The target was an integrase SAM-like N-terminal domain-containing protein from Nanoarchaeota.

Target sequence: MVKKSKKEGMGLEEIEKLWETIKPFLTKEALERLSNLKVAHTEKWLNAVIIIYQYIQRMLMTGKEVKIDERTLKNLLENLFKEEKRRPKIRFIH

Starting minibinder: SDNEILEKMIKYFGNPSSARSEPEMKLLIALLLDKVKAKGIERQAEEYRLLMKAKREVEAGKSLREVKREVAEEARRILARRRAQ

Folding the sequences together gives this model.
Amino acid sequence: MVKKSKKEGMGLEEIEKLWETIKPFLTKEALERLSNLKVAHTEKWLNAVIIIYQYIQRMLMTGKEVKIDERTLKNLLENLFKEEKRRPKIRFIH
Amino acid sequence: SDNEILEKMIKYFGNPSSARSEPEMKLLIALLLDKVKAKGIERQAEEYRLLMKAKREVEAGKSLREVKREVAEEARRILARRRAQ
């Protein structure tokens, strides 16, 4: 019997599919910035791809134009990096 | 419900502000096709056929405005027929 103990969410293959999906929504400059991030900080790139995909889905479902220029990318990534604040590990029932 | 996907199709394809570019339209269609596959293509056969037609039309370069209108109109016709039964 195969046990499933993994709680990690999406695997690398799934993230690569999301990457190909989001590329058409990026300006040339935004794509270049994300490609550099992929090489330099792969873990941050993985999280960035997910966040960008969720943003695109949200914009699409609200009927807004979906285009991610360098400014929009900076705002999305800035939030990602600024979530460095961590709560002390306190055991909550929840 | 059996009409959930059809109602979403009416909402999104009937909205002039949604899916205004080819990448947006392709992603919208892909997301709806995923929902059809999850519920079962046989159960959602009309939705599946309509979305596949729309996909082919977008790939062929048909006007996105026309594709949206056609999908919304046909989805409304399907819904009205189901409600009359």

All structures and binding effects described here were predicted by computation, and none was measured.

Trial 1 combined S17Y, E24L and L31M, and this variant was predicted to bind the target less avidly than the incumbent, which was still the starting design. The binder's Glu24, in helix 2, had rested against the target's Phe25, Leu60 and Val66 and hydrogen-bonded to the Val66 backbone. Leucine could offer a greasy surface, but no side-chain hydrogen bond. The binder's Ser17, in the preceding loop, and Leu31, further along helix 2, had only grazed the target. The variant had no reliable pose, and the loss could not be assigned to any one mutation.

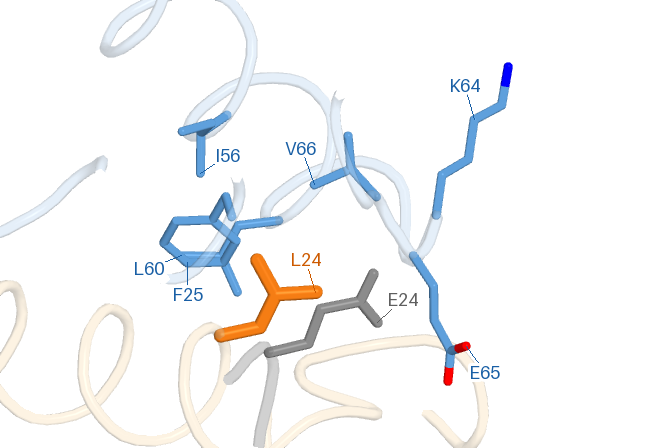
E24L near the target's Phe25, Leu60 and Val66, with the old side chain in gray, the new one in orange and target residues in blue. Dashes in these pictures mark polar contacts in a single prediction; the text follows the consensus of the predictions, so the two can differ.

Trial 2 tested S18T, R20N and P23V, which together made the predicted interaction much weaker than the incumbent's. The binder's loop residues Ser18 and Arg20 had made only glancing contact, whereas Pro23 in helix 2 had sat against the target's Pro24 and Phe25. Proline rings often fit well against aromatic side chains, and they also restrict the backbone. Valine may have given up both advantages, but with no trustworthy pose and the loop changed too, that remained a guess.

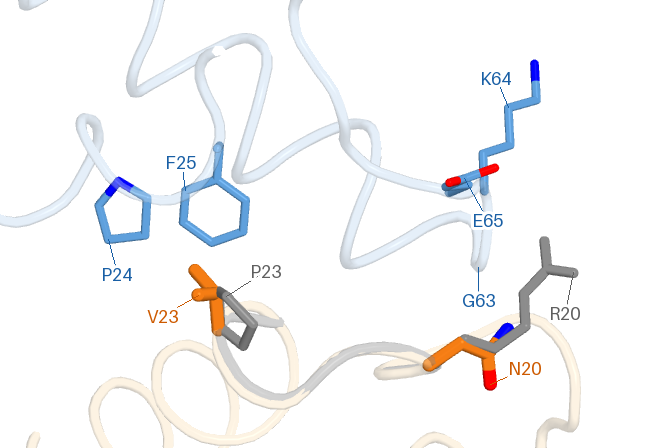
P23V and R20N, with the variant overlaid on the earlier design's pose, near the target's Pro24, Phe25 and Gly63 to Glu65.

Trial 3 checked N15R, S17N and E24P in silico, and the set looked like a downgrade. The binder's Asn15 and Ser17 had only brushed the target's loop around Gly63. Proline at 24 removed the side chain that bonded to the target's Val66, and it might also have strained helix 2, since it lacks a backbone NH. No dependable pose emerged to help separate these effects.

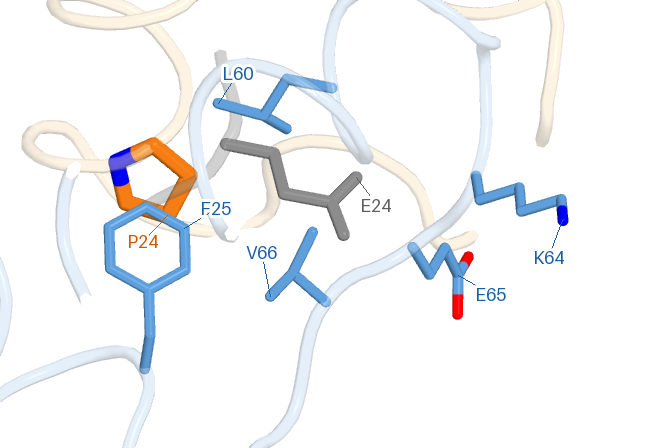
E24P beside the target's Phe25, Leu60 and Val66.

Trial 4, with S17Y, P23L and E24G, was worth a look because it severely impaired predicted binding. It replaced both of the neighboring binder residues that had leaned on the target's Phe25. Glycine has no side chain to pack with and tends to loosen a helix, while leucine has a very different shape from proline. Either could have contributed, as could the loop tyrosine, but the complex could not be modelled with confidence.

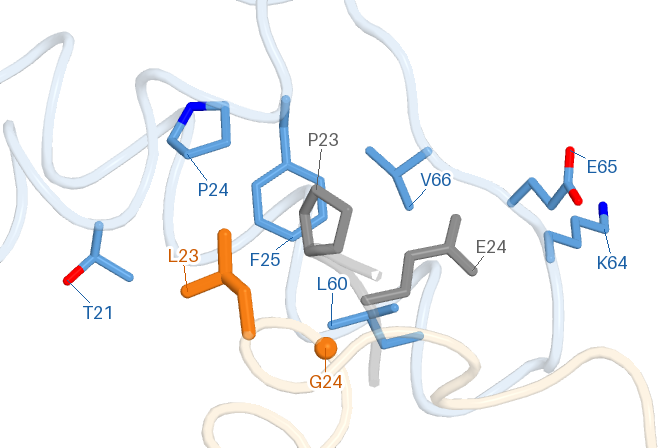
E24G and P23L near the target's Pro24, Phe25, Leu60 and Val66.

Trial 5 gave the binder E24K alone, and the complex was expected to be far less stable. No convincing pose was found, so changing this position was enough to unsettle the model. Lysine kept a long side chain but swapped a hydrogen-bond acceptor for a positively charged donor, which probably could not reproduce glutamate's bond to the target's Val66 backbone.

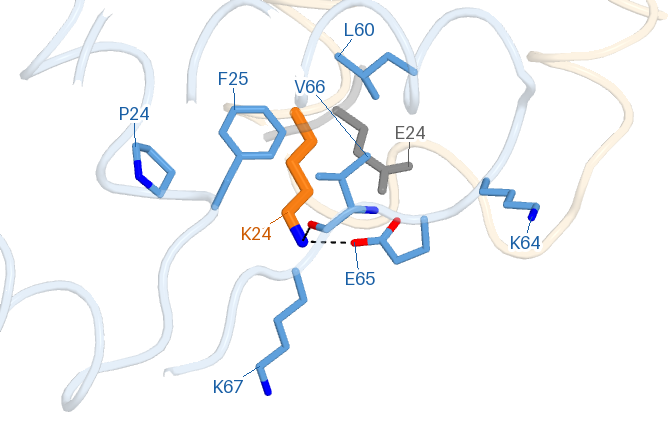
E24K with the target's Phe25, Leu60 and Lys64 to Lys67.

Trial 6 tested E24D, and this variant was predicted to bind much less avidly than the incumbent. It too lacked a reliable pose, so keeping the negative charge was not sufficient. Aspartate is one methylene shorter than glutamate, and it may have fallen short of the target's Val66 backbone while holding its charge close to the hydrophobic Phe25 and Leu60.

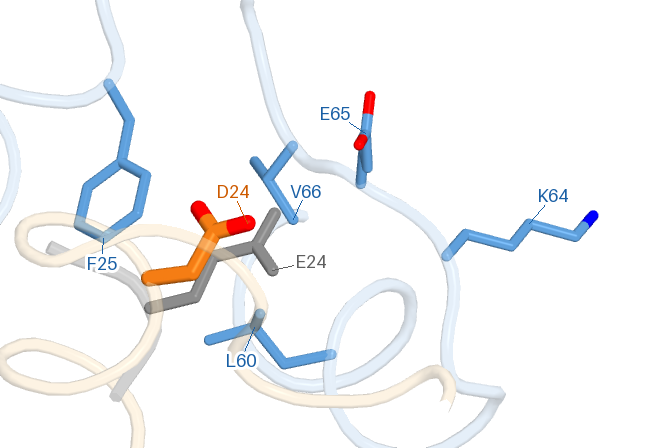
E24D next to the target's Phe25, Leu60 and Val66.

Trial 7 introduced E24S, which made the predicted interaction stronger relative to the incumbent. In place of glutamate's contacts with the target's Phe25, Leu60 and Val66, the serine hydrogen-bonded to the target's Glu65. The binder's Leu31 also settled onto the target's Met61. A small, neutral hydroxyl can donate a bond to an acidic residue, which aspartate normally cannot, so serine seemed to have found a different way to hold the same loop. E24S was carried forward.

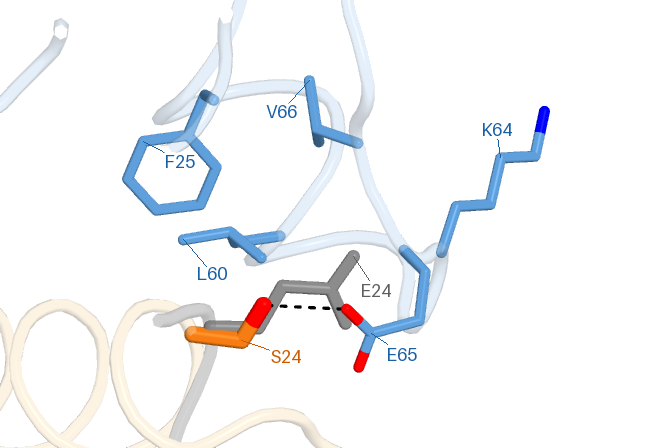
E24S near the target's Leu60, Glu65 and Val66.

Trial 8 put R20Y through the calculation, and it looked like a downgrade. The binder's Arg20 had used its backbone to hydrogen-bond to the target's Glu65. Tyrosine lay against the target's Leu60 and Gly63 instead, and that bond disappeared. In this background, the added packing apparently did not make up for the lost polar contact.

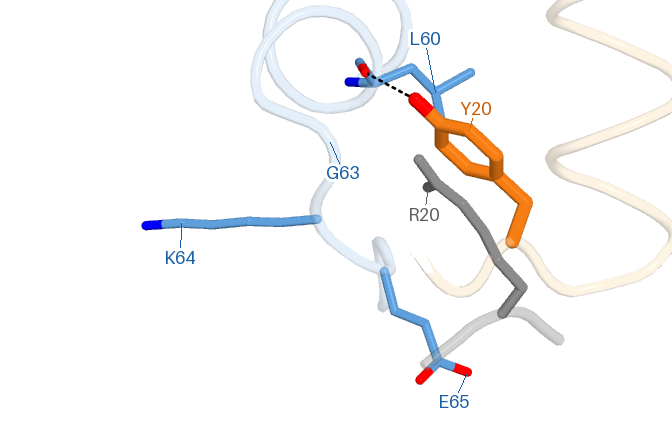
R20Y alongside the target's Leu60, Gly63 and Glu65.

Trial 9, V71I, deserved a look because it greatly improved predicted binding. The position lay in the binder's helix 4, and neither valine nor isoleucine made steady contact with the target. Elsewhere, the binder's Arg20 gained hydrogen bonds to the backbones of the target's Leu60 and Lys64 and packed against Gly63. Meanwhile, the target's Met61 lost a backbone hydrogen bond from the binder's Tyr12 and its contact with Leu31. The extra carbon may have adjusted the packing of the binder's own helices, though the contacts did not show how the effect reached the interface. V71I joined E24S in the incumbent.

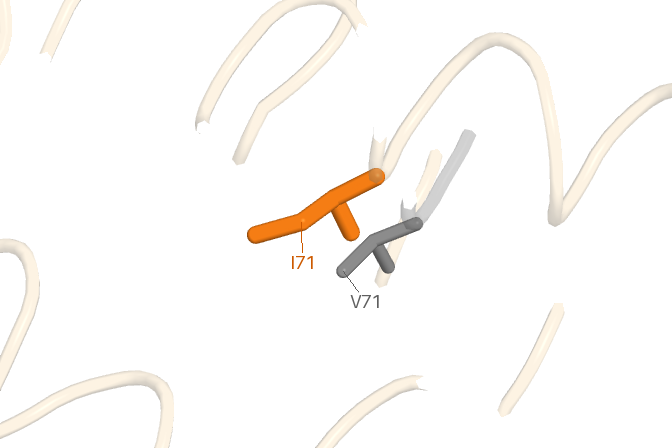
V71I, with no target residue close enough to be drawn.

Trial 10 applied R20Y to this new background, and the complex was predicted to become much less stable. By now the binder's Arg20 bonded to the target's Leu60 and Lys64 backbones, touched Gly63 and formed a salt bridge with Glu65. Tyrosine kept only the Gly63 contact, and the binder's Ser24 also came away from the target's Leu60. The penalty was probably larger than in trial 8 because arginine was doing more here, with a charge and a set of donors that tyrosine could not match.

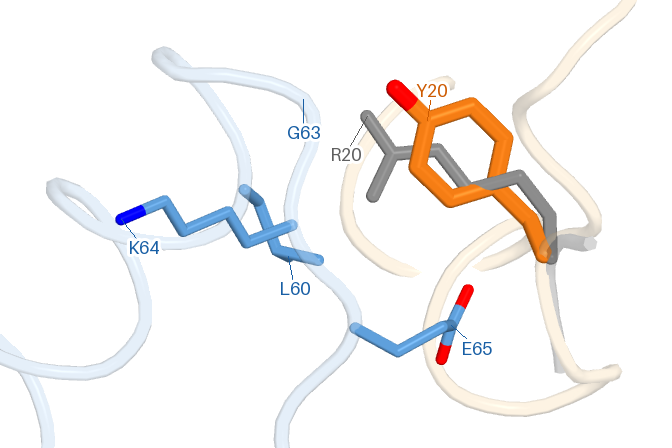
R20Y facing the target's Leu60, Gly63, Lys64 and Glu65.

Trial 11 tested Y12V, and the variant was predicted to bind more avidly than the incumbent. Both side chains at this helix 1 position packed against the target's Met61. With valine there, the binder's Lys8 also packed on Met61 and hydrogen-bonded to its backbone, while Asn15 bonded to the backbone of the target's Gly63. The smaller residue may have let helix 1 sit more snugly. The binder's Arg20 gave up its contacts with the target's Leu60, Gly63 and Lys64, but the trade came out ahead and Y12V was kept.

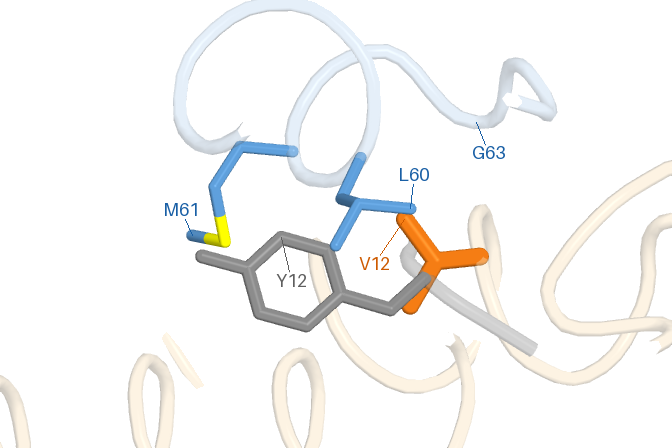
Y12V with the target's Leu60, Met61 and Gly63.

Trial 12 combined K8Y, A19P and L31Y, making the modelled interaction much weaker than the incumbent's. The binder's Tyr8 still touched the target's Met61 but lacked lysine's hydrogen bond. Pro19, having no backbone NH, lost the bond that Ala19 had made to the target's Glu65. Tyr31 met the target's Gln57 and Met61 as leucine had, yet the binder's Leu32 and Lys35 left Met61, and Asn15 lost its bond to Gly63. New contacts from the binder's Ser18 to Glu65 and from Ser24 to Leu60 did not compensate. Crowding around Met61 was a plausible cause, although no mutation was tested alone.

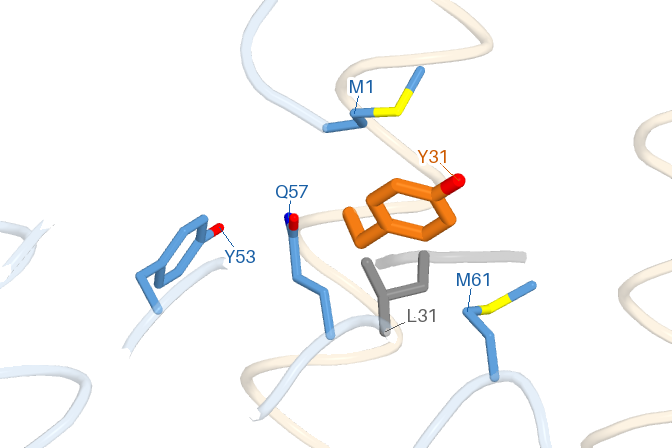
L31Y near the target's Tyr53, Gln57 and Met61.

Trial 13 checked R20Y in silico with Val12 now in place, and it looked like a wash. The binder's Arg20 had been down to packing and a backbone hydrogen bond with the target's Glu65, and tyrosine only skimmed that loop. The binder's Ser21 picked up a bond to Glu65 and Val12 reached Gly63, while Asn15 and Ser18 lost Gly63 and Ala19 lost Glu65. With arginine contributing less, these exchanges seemed to cancel. The incumbent stayed.

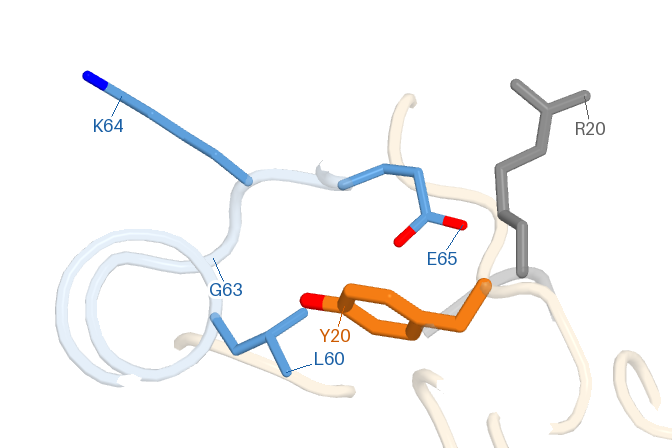
R20Y near the target's Gly63, Lys64 and Glu65.

Trial 14, S24F, merited a look because it sharply impaired computed binding. Phenylalanine could not make the hydrogen bond from the binder's Ser24 to the target's Glu65, and no credible pose remained. Although the target's hydrophobic Phe25 and Leu60 were nearby, a rigid ring was probably too bulky for the space that serine or the flexible glutamate had occupied.

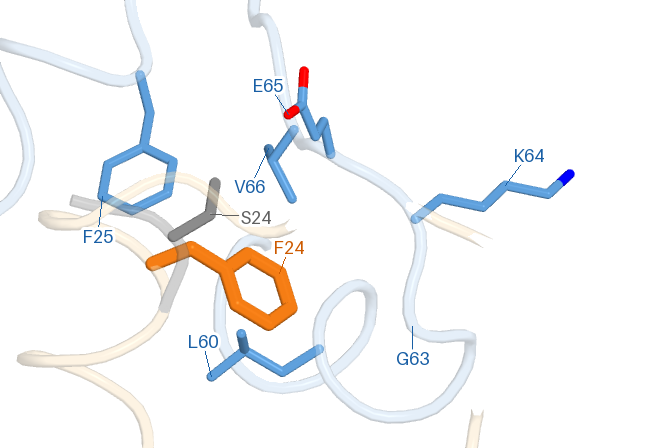
S24F among the target's Phe25, Leu60, Glu65 and Val66.

Trial 15 gave the binder S18V, R20Y and I41E, and the complex was expected to be more stable. This time Tyr20 packed against the target's Leu60 and Glu65, and the binder's Ser21 hydrogen-bonded to Glu65. Val18 only grazed the target's Gly63, where serine had packed, and the bonds from the binder's Asn15 to Gly63 and Ala19 to Glu65 were lost. Position 41, in another binder loop, had no steady target contact before or after. Since R20Y alone had been neutral on this same incumbent, the gain seemed to need at least one of its companions, perhaps to position the ring. All three were carried forward.

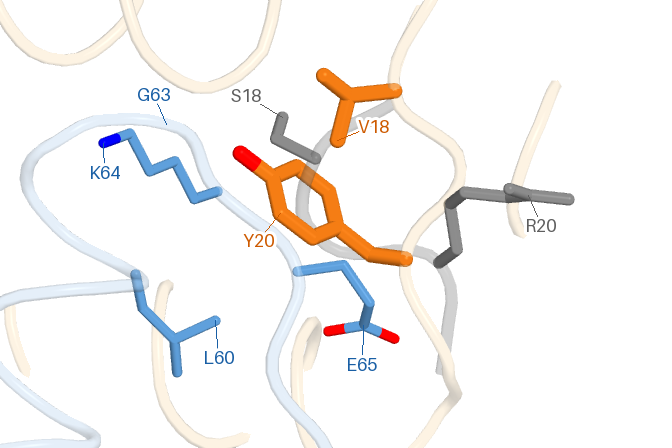
R20Y and S18V beside the target's Leu60, Gly63 and Glu65.

Trial 16 tested K8R, and this variant was predicted to bind about as well as the incumbent. Like lysine, arginine on the binder's helix 1 packed against the target's Met61 and hydrogen-bonded to its backbone. Both offer a long aliphatic stem ending in a donor, which was apparently what the site needed. Lys8 was retained.

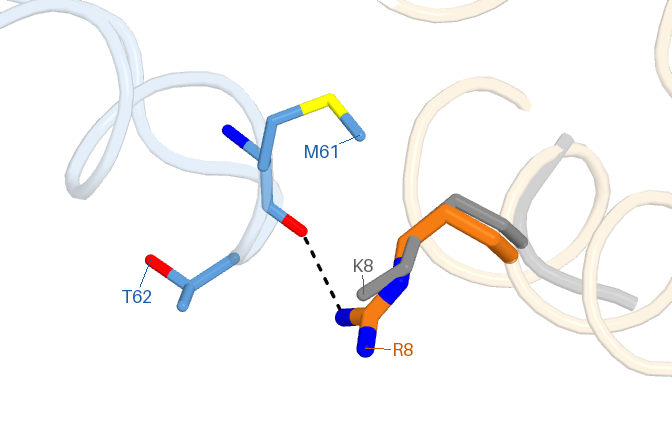
K8R next to the target's Met61 and Thr62.

Trial 17 introduced A19K, which left the predicted interaction neither stronger nor weaker. Alanine at this binder loop position had only brushed the target's Glu65, and lysine did the same. No salt bridge formed, so placing an opposite charge in the neighborhood brought no evident benefit, and Ala19 stayed.

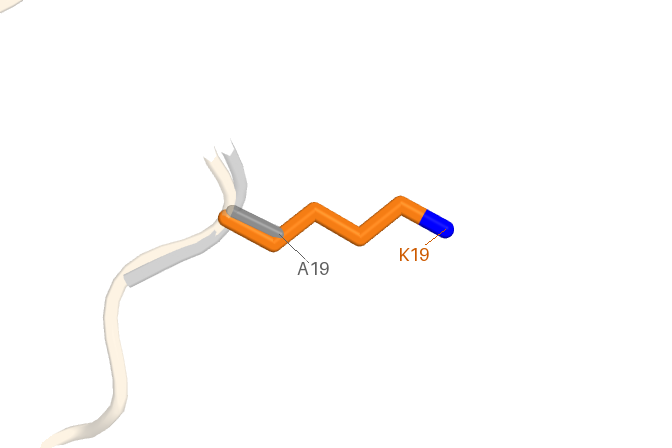
A19K, with no target residue near enough to be shown.

The best design overall was therefore the one from trial 15, carrying Y12V, S18V, R20Y, E24S, I41E and V71I. It had a confidently modelled interface and was predicted to bind far better than the starting design.

Final sequence: SDNEILEKMIKVFGNPSVAYSEPSMKLLIALLLDKVKAKGEERQAEEYRLLMKAKREVEAGKSLREVKREIAEEARRILARRRAQ

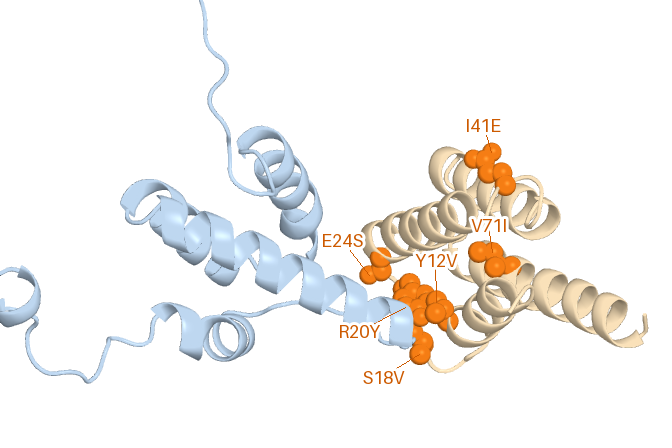
The whole final complex, with the target in pale blue, the binder in pale orange and the side chains that differ from the start as orange spheres.

Taken together, the predictions favored a binder that covered the target's helical surface with mostly aliphatic side chains. On helix 2, the binder's Pro23 met the target's Pro24 and Phe25, Leu27 covered Thr21, Phe25, Tyr53 and Leu60, Leu28 spanned Leu60 and Met61, and Leu31 touched Gln57 and Met61. The binder's Val12, Leu32 and Lys35 also surrounded Met61, while Lys11 lay against the target's Thr62. Position 12 did better with compact valine than with tyrosine, and position 8 accepted lysine or arginine to bond to the Met61 backbone.

At the target's loop, the models favored serines at binder positions 21 and 24, hydrogen-bonded to Glu65. Position 24 was particularly selective: serine beat glutamate, while lysine, aspartate and phenylalanine were each strongly disfavored. Tyrosine at 20 suited Leu60 and Glu65 in the final background, but was costly where arginine held the loop through polar bonds. Away from the interface, isoleucine was clearly preferred to valine at 71. The predictions also argued for caution about replacing Pro23, putting proline at 19 or adding aromatic bulk at 8 and 31, although those changes were only ever tested in combinations.